Minibinder variants against a bacterial plasmid maintenance system killer protein

The starting design is a 94-residue, three-helix minibinder that lays its first and third helices against the plasmid maintenance system killer protein. All structures and outcomes here are computational predictions, not experimental measurements.

Target sequence: MIKSFGDKETENVFYDGKSKKLPSDILSRAAKILDRINAADTTDFLRLPPSQRPHKFFGCLEGFWSISINMQWRIIFWFEESDAFDVEIVDYH

Starting binder sequence: NNFKNYKGSFVVYLLEFLFEKVEELEKYDENSVKDLKIMIKKLKEYIKELDEVYELAEKEGKASGMTKRLYKKIKSSFEEQIEIYKKRIKELEN

Predicted structure:
């Protein structure tokens, strides 16, 4: 389950499907991904570190997830025992 | 890595910071005492830069629970690697 949000806009998308600041064209997909995170339905999600380059320093990212909404926008969170923390929609230019 | 001019979210800044610094360290030889000493010096500089950027982000209201956790994990990883490299120097100089 989602236990906390990293910002108010992500919380608004999760509960209301709306945002004053985020592009309207990502909201439906973002809300669907947030619902899956809340249900712990992460079977096809990819974890960080970036999948292309394993490295010894990337152990610090254990439990950190980044899920693409599109080429620019992602949802990030820390995930522990089916709970998600600090869930946030971010711009990944 | 100039945070003042960075337009993206602070969490993305921290991730890019980590990836760029790791890439810089990959150029050094872990079997060379000279290179290990350089890597330790660089890691100490990275920690100082990370602390300064985090403090600025907090003052500007850009920090969150997410970025606090990420900052602490990155910093701890650099600190642990410094100790690993110090041990490696002792092994190589023995």
């Amino acid at each position: 389950m989602i236990k906390s949000f990293g910002d108010k806009e992500t919380e608004n998308v999760f509960y209301d499907g709306k945002s004053k600041k985020l592009p309207s064209d990502i909201l439906s997909r973002a809300a669907k991904i947030l619902d899956r995170i809340n249900a712990a339905d992460t079977t096809d999600f990819l974890r960080l570190p970036p999948s292309q380059r394993p490295h010894k320093f990337f152990g610090c990212l254990e439990g950190f997830w980044s899920i693409s909404i599109n080429m620019q926008w992602r949802i990030i969170f820390w995930f522990e025992e089916s709970d998600a923390f600090d869930v946030e929609i971010v711009d990944y230019h | 890595n100039n945070f003042k001019n960075y337009k993206g979210s602070f969490v993305v800044y921290l991730l890019e910071f980590l990836f760029e610094k790791v890439e810089e360290l990959e150029k050094y030889d872990e079997n060379s005492v000279k290179d290990l000493k350089i890597m330790i010096k660089k890691l100490k500089e990275y920690i100082k830069e990370l602390d300064e950027v985090y403090e600025l982000a907090e003052k500007e209201g850009k920090a969150s629970g997410m970025t606090k956790r990420l900052y602490k994990k990155i910093k701890s990883s650099f600190e642990e690697q410094i100790e690993i490299y110090k041990k490696r120097i002792k092994e190589l100089e023995n």

Binder helix 1 runs from target V90 and Y92, across target L61 and F58, to target H55 and F57. Helix 3 lies alongside, reaching from target I76 and W78 back to target F57. Each mutant's computed interface is compared with that of the parent sequence, the best design up to that point. Residues belong to the binder unless identified as the target's.

The first mutant combines S9P and Y85E. Loop residue S9 grazes target V90, and Y85 in helix 3 grazes target K56. The calculation rates the pair about level with the parent sequence, which stays. P9 brushes target D91, E85 makes no lasting contact, and the salt bridge from E30 to target K56 disappears at no evident net cost.

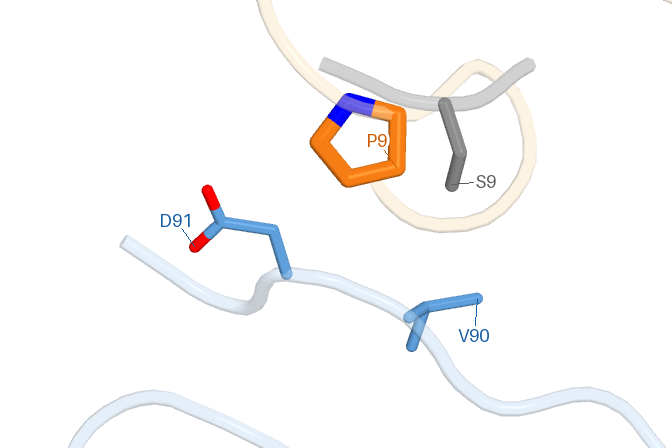
S9P beside target V90 and D91, with the old side chain gray, the new one orange and target residues blue. Dashes in these pictures mark polar contacts in a single prediction; the description keeps to bonds found in a majority of the models.

V22I changes a helix 1 residue resting on target H55 and F57, while R69I changes a helix 3 residue lying against target W78. The modelled interface deteriorates, and neither is kept. With no reliable pose for the mutant, contacts cannot show which replacement is responsible.

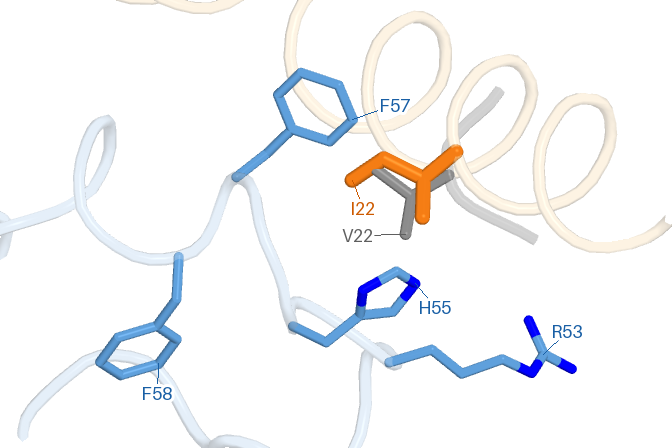
V22I with target R53, H55, F57 and F58.

E30Q neutralizes the loop glutamate paired with target K56, and F78I removes a helix 3 ring that meets target F57. This mutant is disfavored by the calculation and dropped. Neither new residue holds a contact, and V22, L25 and K73 lose their packing against target H55, F57 and C60, respectively. The ring may help seat both helices, although the lost charge could also contribute.

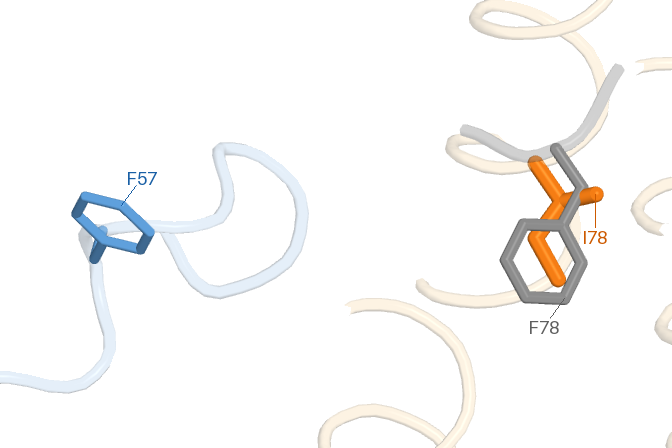
F78I next to target F57.

F19M replaces a helix 1 ring lying on target F58 and L61. It comes with S77A in helix 3, where serine just reaches target F57 and C60. The predicted result is essentially unchanged, so the parent sequence stands. M19 has no stable partner and L18 leaves target F58, but A77 settles against target C60, so losses and gains may cancel.

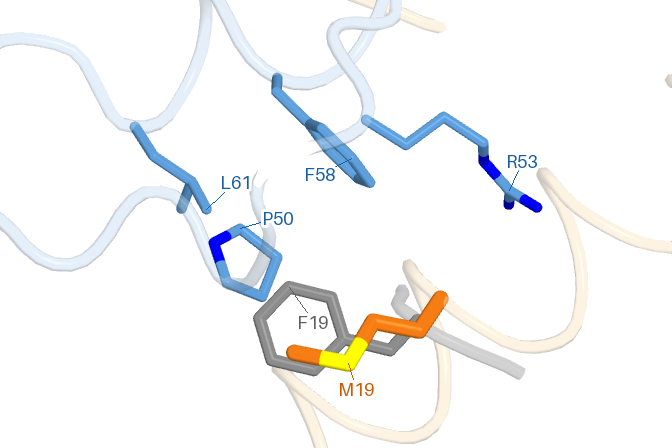
F19M among target P50, R53, F58 and L61.

V12W and R69Y introduce aromatic rings where valine in helix 1 touches target Y92 and arginine touches target W78. The calculation disfavors the combination, which is set aside. Its placement on the target is uncertain, so crowding by the rings is only a possible explanation.

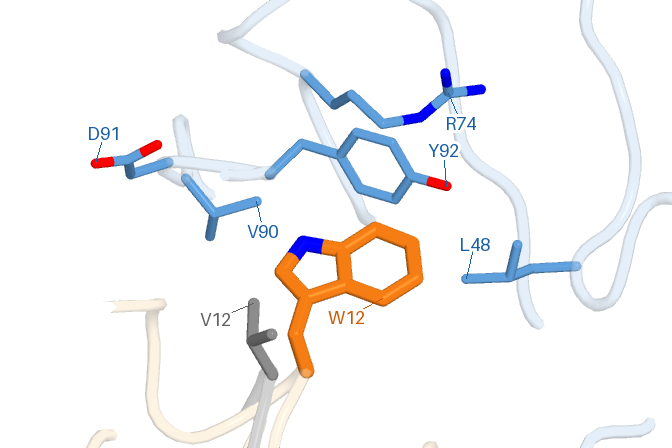
V12W with target L48, R74, V90, D91 and Y92.

S64Y enlarges a loop serine that skims target G6 and E88, and R69M puts an uncharged chain in place of the arginine on target W78. The modelled interface deteriorates, leaving the parent sequence in place. Y64 finds no steady partner, while M69 still lies on target W78. Covering that ring may not be all that arginine supplies, though the tyrosine could equally be at fault.

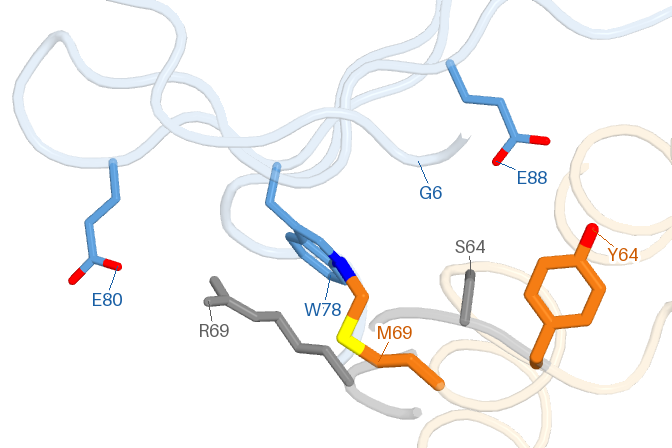
R69M and S64Y with target G6, W78, E80 and E88.

R69Y and F78I together alter the helix 3 contacts with target W78 and F57, respectively. The pair is disfavored by the calculation and discarded. No dependable pose emerges, and since both replacements have fared poorly with other partners, either or both may be costly.

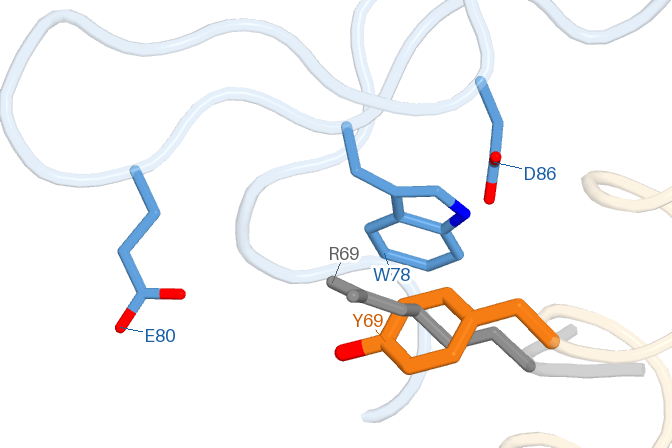
R69Y near target W78, E80 and D86.

In helix 1, V11T adds a hydroxyl where valine meets target I76 and V90, and L25I reshapes the leucine on target F57. The calculation shows no real preference, and the parent sequence is retained. T11 keeps target I76 and I25 keeps target F57. V22 loses target H55, perhaps offset by V12 reaching target V90 and S77 hydrogen bonding to the backbone of target F57.

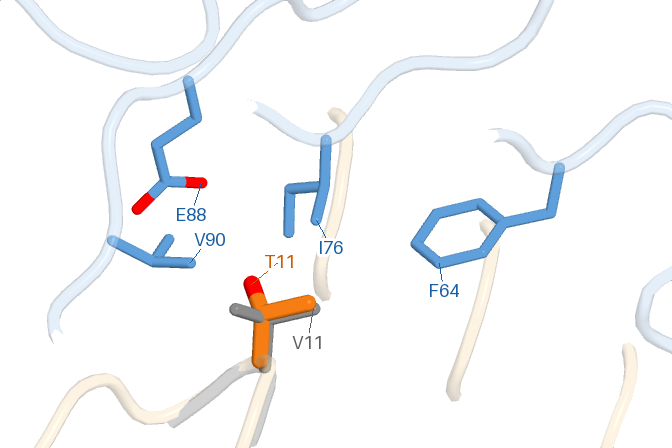
V11T with target F64, I76, E88 and V90.

M39A trims a helix 2 residue with no persistent target contact, while Q81H changes a helix 3 residue lying against target K56 and F57. The modelled interface holds about steady, and neither is adopted. Histidine keeps both partners, suggesting that it can fill the space of glutamine, and L15 gains contact with target Y92.

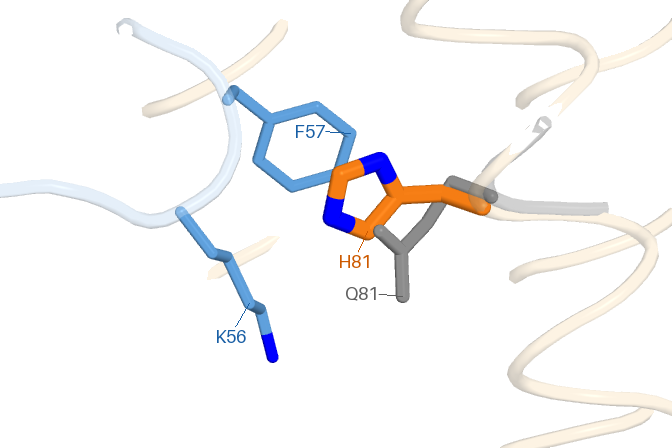
Q81H beside target K56 and F57.

V12E places a charge where valine touches target Y92, and E30S shortens the salt-bridge partner of target K56. Predicted binding is much the same, so the parent sequence continues. E12 still leans on target Y92 and hydrogen bonds to the backbone of target H93, while S30 disengages and L15 loses target F64. The salt bridge appears dispensable, or else the new bond compensates.

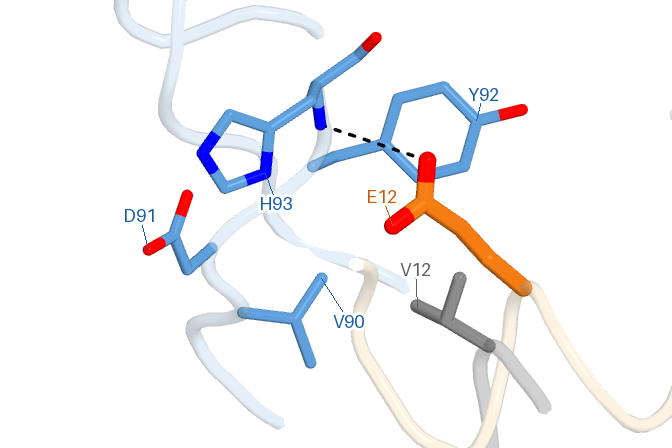
V12E with target V90, D91, Y92 and H93.

M66I alters a helix 3 methionine nestled among target F64, I76, F77, W78 and D86, and F78L alters the ring on target F57. The calculation disfavors this mutant, and it is not kept. Its pose is unresolved. A branched isoleucine might fit the pocket less well than flexible methionine, but losing the ring is also a plausible cause.

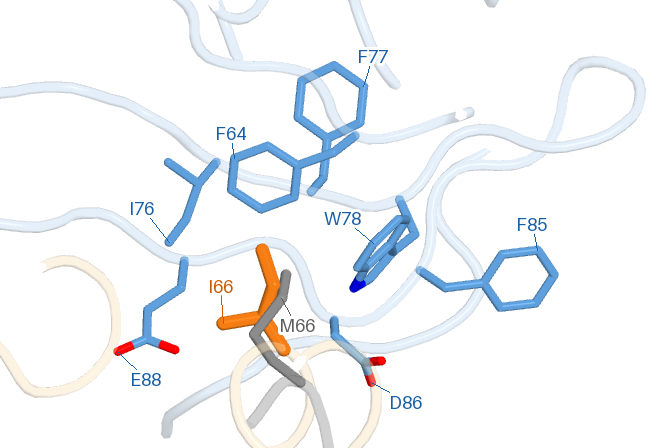
M66I amid target F64, I76, F77, W78, F85, D86 and E88.

L18Y enlarges a helix 1 leucine that sits on target F58 and L61, alongside R69Y at the contact with target W78. The modelled interface deteriorates sharply, and both are rejected. The binder cannot be placed with confidence. The drop exceeds those of the other R69Y mutants, hinting that tyrosine is too bulky or polar for position 18.

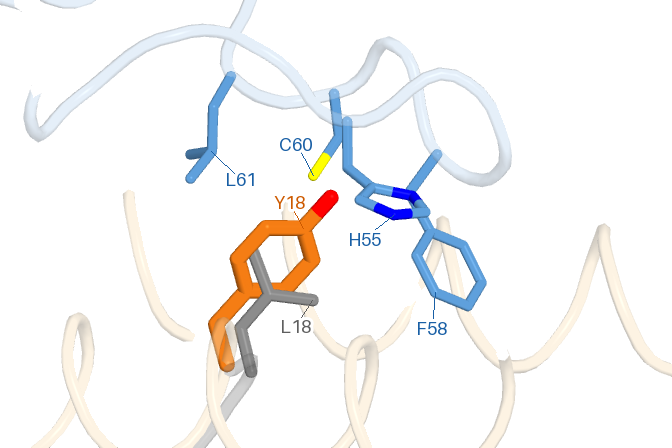
L18Y with target H55, F58, C60 and L61.

E23D shortens a helix 1 glutamate in glancing contact with target R53, and R69W substitutes an indole for the arginine on target W78. Disfavored by the calculation, this pair is also dropped. There is no trustworthy pose to explain why, though the result matches the other losses involving R69.

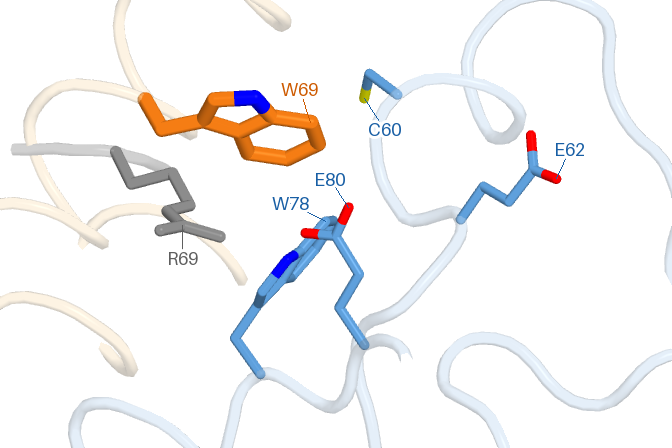
R69W near target C60, E62, W78 and E80.

E26N shortens the helix 1 residue that touches and hydrogen bonds to target H55, while M66R brings a charge to the methionine site by target F64, I76 and W78. The calculation strongly disfavors the mutant, so the parent sequence remains. No firm pose results. Burying a charge among hydrophobic residues would probably be costly, and asparagine may also fall short of target H55.

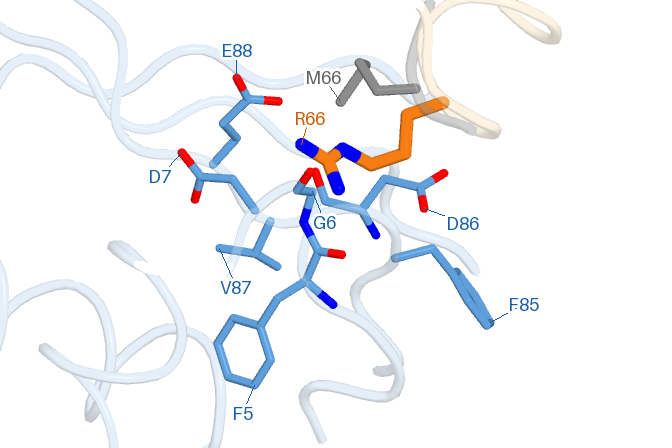
M66R laid onto the parent sequence's pose, with target F5, G6, D7, F85, D86, V87 and E88.

K73R changes a helix 3 lysine lying on target C60 and W78, and S77A changes the serine at the edge of target F57 and C60. The modelled interface improves, and this mutant becomes the parent sequence. R73 keeps both contacts and adds a hydrogen bond to the backbone of target E62. A77 touches the target only lightly, and F19 gains target P49. The new bond or alanine's preference for helices could contribute, but neither is tested alone.

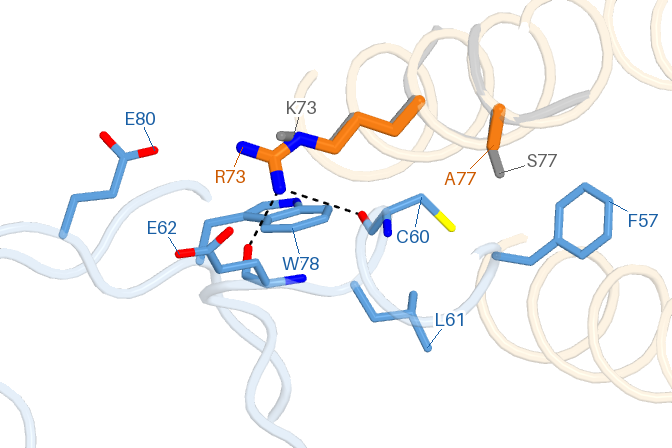
K73R and S77A with target F57, C60, L61, E62, W78 and E80.

V11A trims a valine that now rests on target F64 and I76, and R73V replaces the arginine contacting target C60, E62 and W78. The pair is favored by the calculation, and both carry forward. A11 only brushes target I76 and E88, while V73 retains target W78. V12 gains target V90, S64 meets target G6, and G65 forms a backbone-to-backbone hydrogen bond with that glycine. Meanwhile L18, F19 and L70 lose their packing against target C60, P49 and W78, respectively. Smaller side chains may let the start of helix 3 settle closer, and the bond to target E62 seems unnecessary.

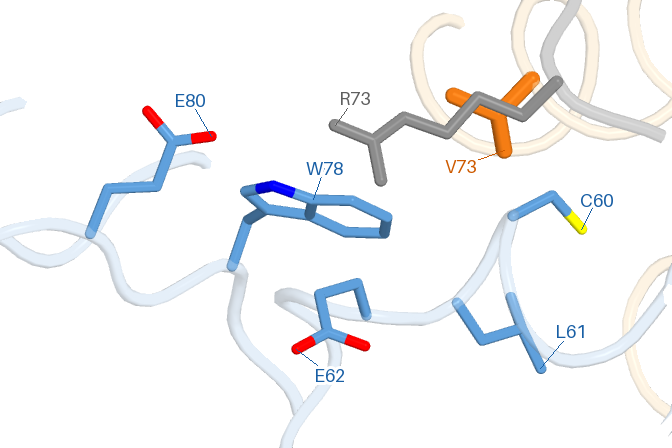
R73V with target C60, L61, E62, W78 and E80.

R69W and F78W put two tryptophans into helix 3. In the current parent sequence, R69 lies on target W78 and forms a salt bridge with target D86, and F78 meets target F57. The modelled interface deteriorates greatly, and neither is retained. W69 contacts target L61, F64 and W78, and binder W78 touches target F57 and hydrogen bonds to its backbone. However, the salt bridge is gone, as are the links from S9, S64 and G65 to target V90, E88 and G6, respectively. The large rings may make their contacts by displacing this end of the binder.

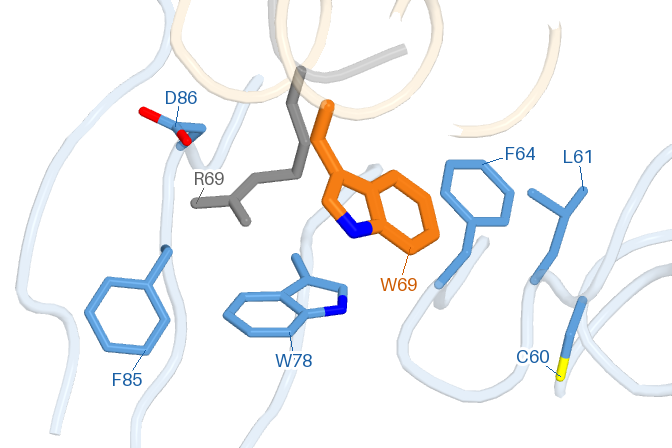
R69W among target C60, L61, F64, W78, F85 and D86.

T67A and L70I lie early in helix 3, where T67 has no regular target contact and L70 only skirts target L61, F64 and W78. The calculation favors this mutant, making it the parent sequence. The new side chains touch little, with A67 grazing target E88 and I70 grazing target I76. Elsewhere, S9 gains hydrogen bonding to the backbone of target D91 and M66 reaches target E88, while S64 comes away from target G6. The benefit is probably indirect, through a shift in how the binder sits.

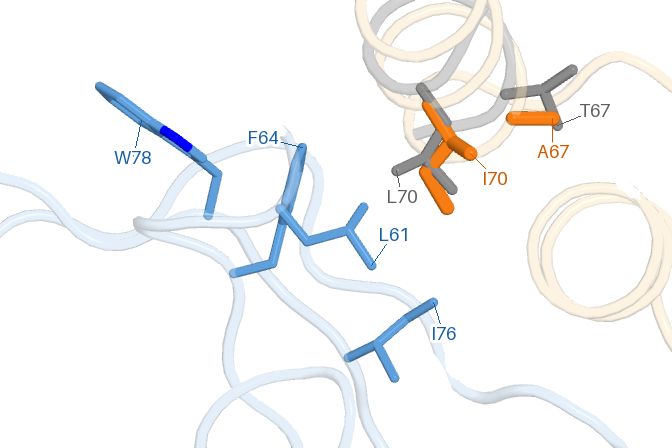
L70I and T67A with target L61, F64, I76 and W78.

V73K restores lysine where valine now touches target C60 and F64, and Q81F replaces the glutamine on target F57. The calculation finds little difference, and the parent sequence is kept. K73 lies against target F64 and W78, and F81 against target K56 and F57. L15 gains target L48 and L43 gains target F57, but E26 loses its hydrogen bond to target H55, which may offset the added packing.

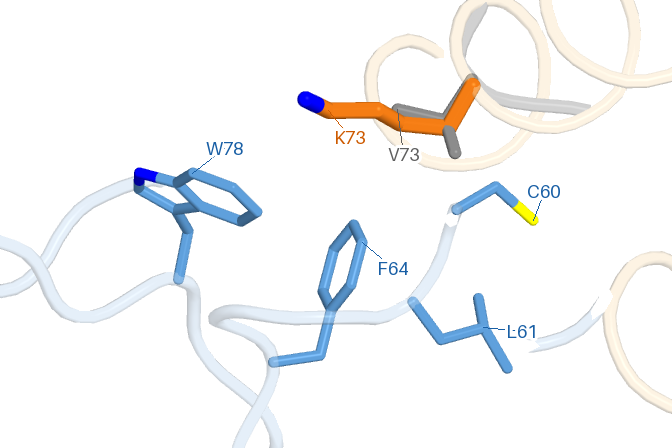
V73K beside target C60, L61, F64 and W78.

The best design overall carries V11A, T67A, L70I, K73V and S77A. The calculation favors it by a large margin over the start, and its interface is predicted with confidence.

Final binder sequence: NNFKNYKGSFAVYLLEFLFEKVEELEKYDENSVKDLKIMIKKLKEYIKELDEVYELAEKEGKASGMAKRIYKVIKSAFEEQIEIYKKRIKELEN

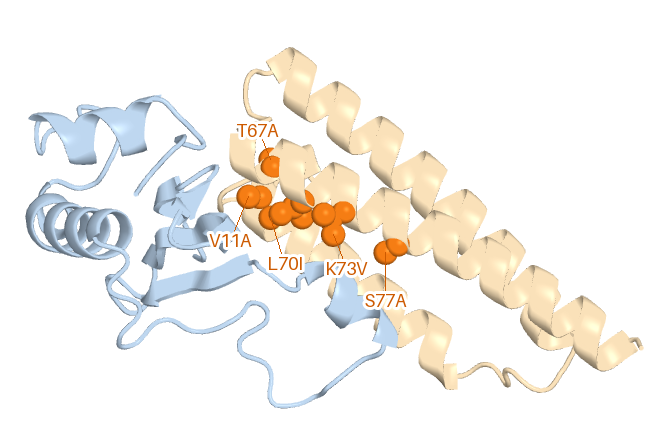
The whole final complex, with the target pale blue, the binder pale orange and side chains that differ from the start as orange spheres.

For this target, the predictions favor a hydrophobic helix 1 face: V12 on target V90 and Y92, L15, L18 and F19 around target F58 and L61, and V22 and L25 on target F57. At its polar edge, E26 hydrogen bonds to target H55, while the E30 salt bridge looks less important. On helix 3, they favor flexible, nonpolar M66 in the pocket by target F64 and I76, arginine at 69 to cover target W78 and pair with target D86, and phenylalanine at 78 against target F57. Compact residues at 11, 67, 73 and 77, with isoleucine at 70, accompany a fit in which S9, S64 and G65 hydrogen bond to target D91, E88 and G6, respectively. Position 81 appears tolerant.

Because the replacements come in pairs, these individual preferences remain inferences. The predictions argue against replacing M66, R69 or F78, since every mutant that does so is disfavored, and suggest particular caution with a charge at 66 or added aromatic bulk at 18, 69 and 78.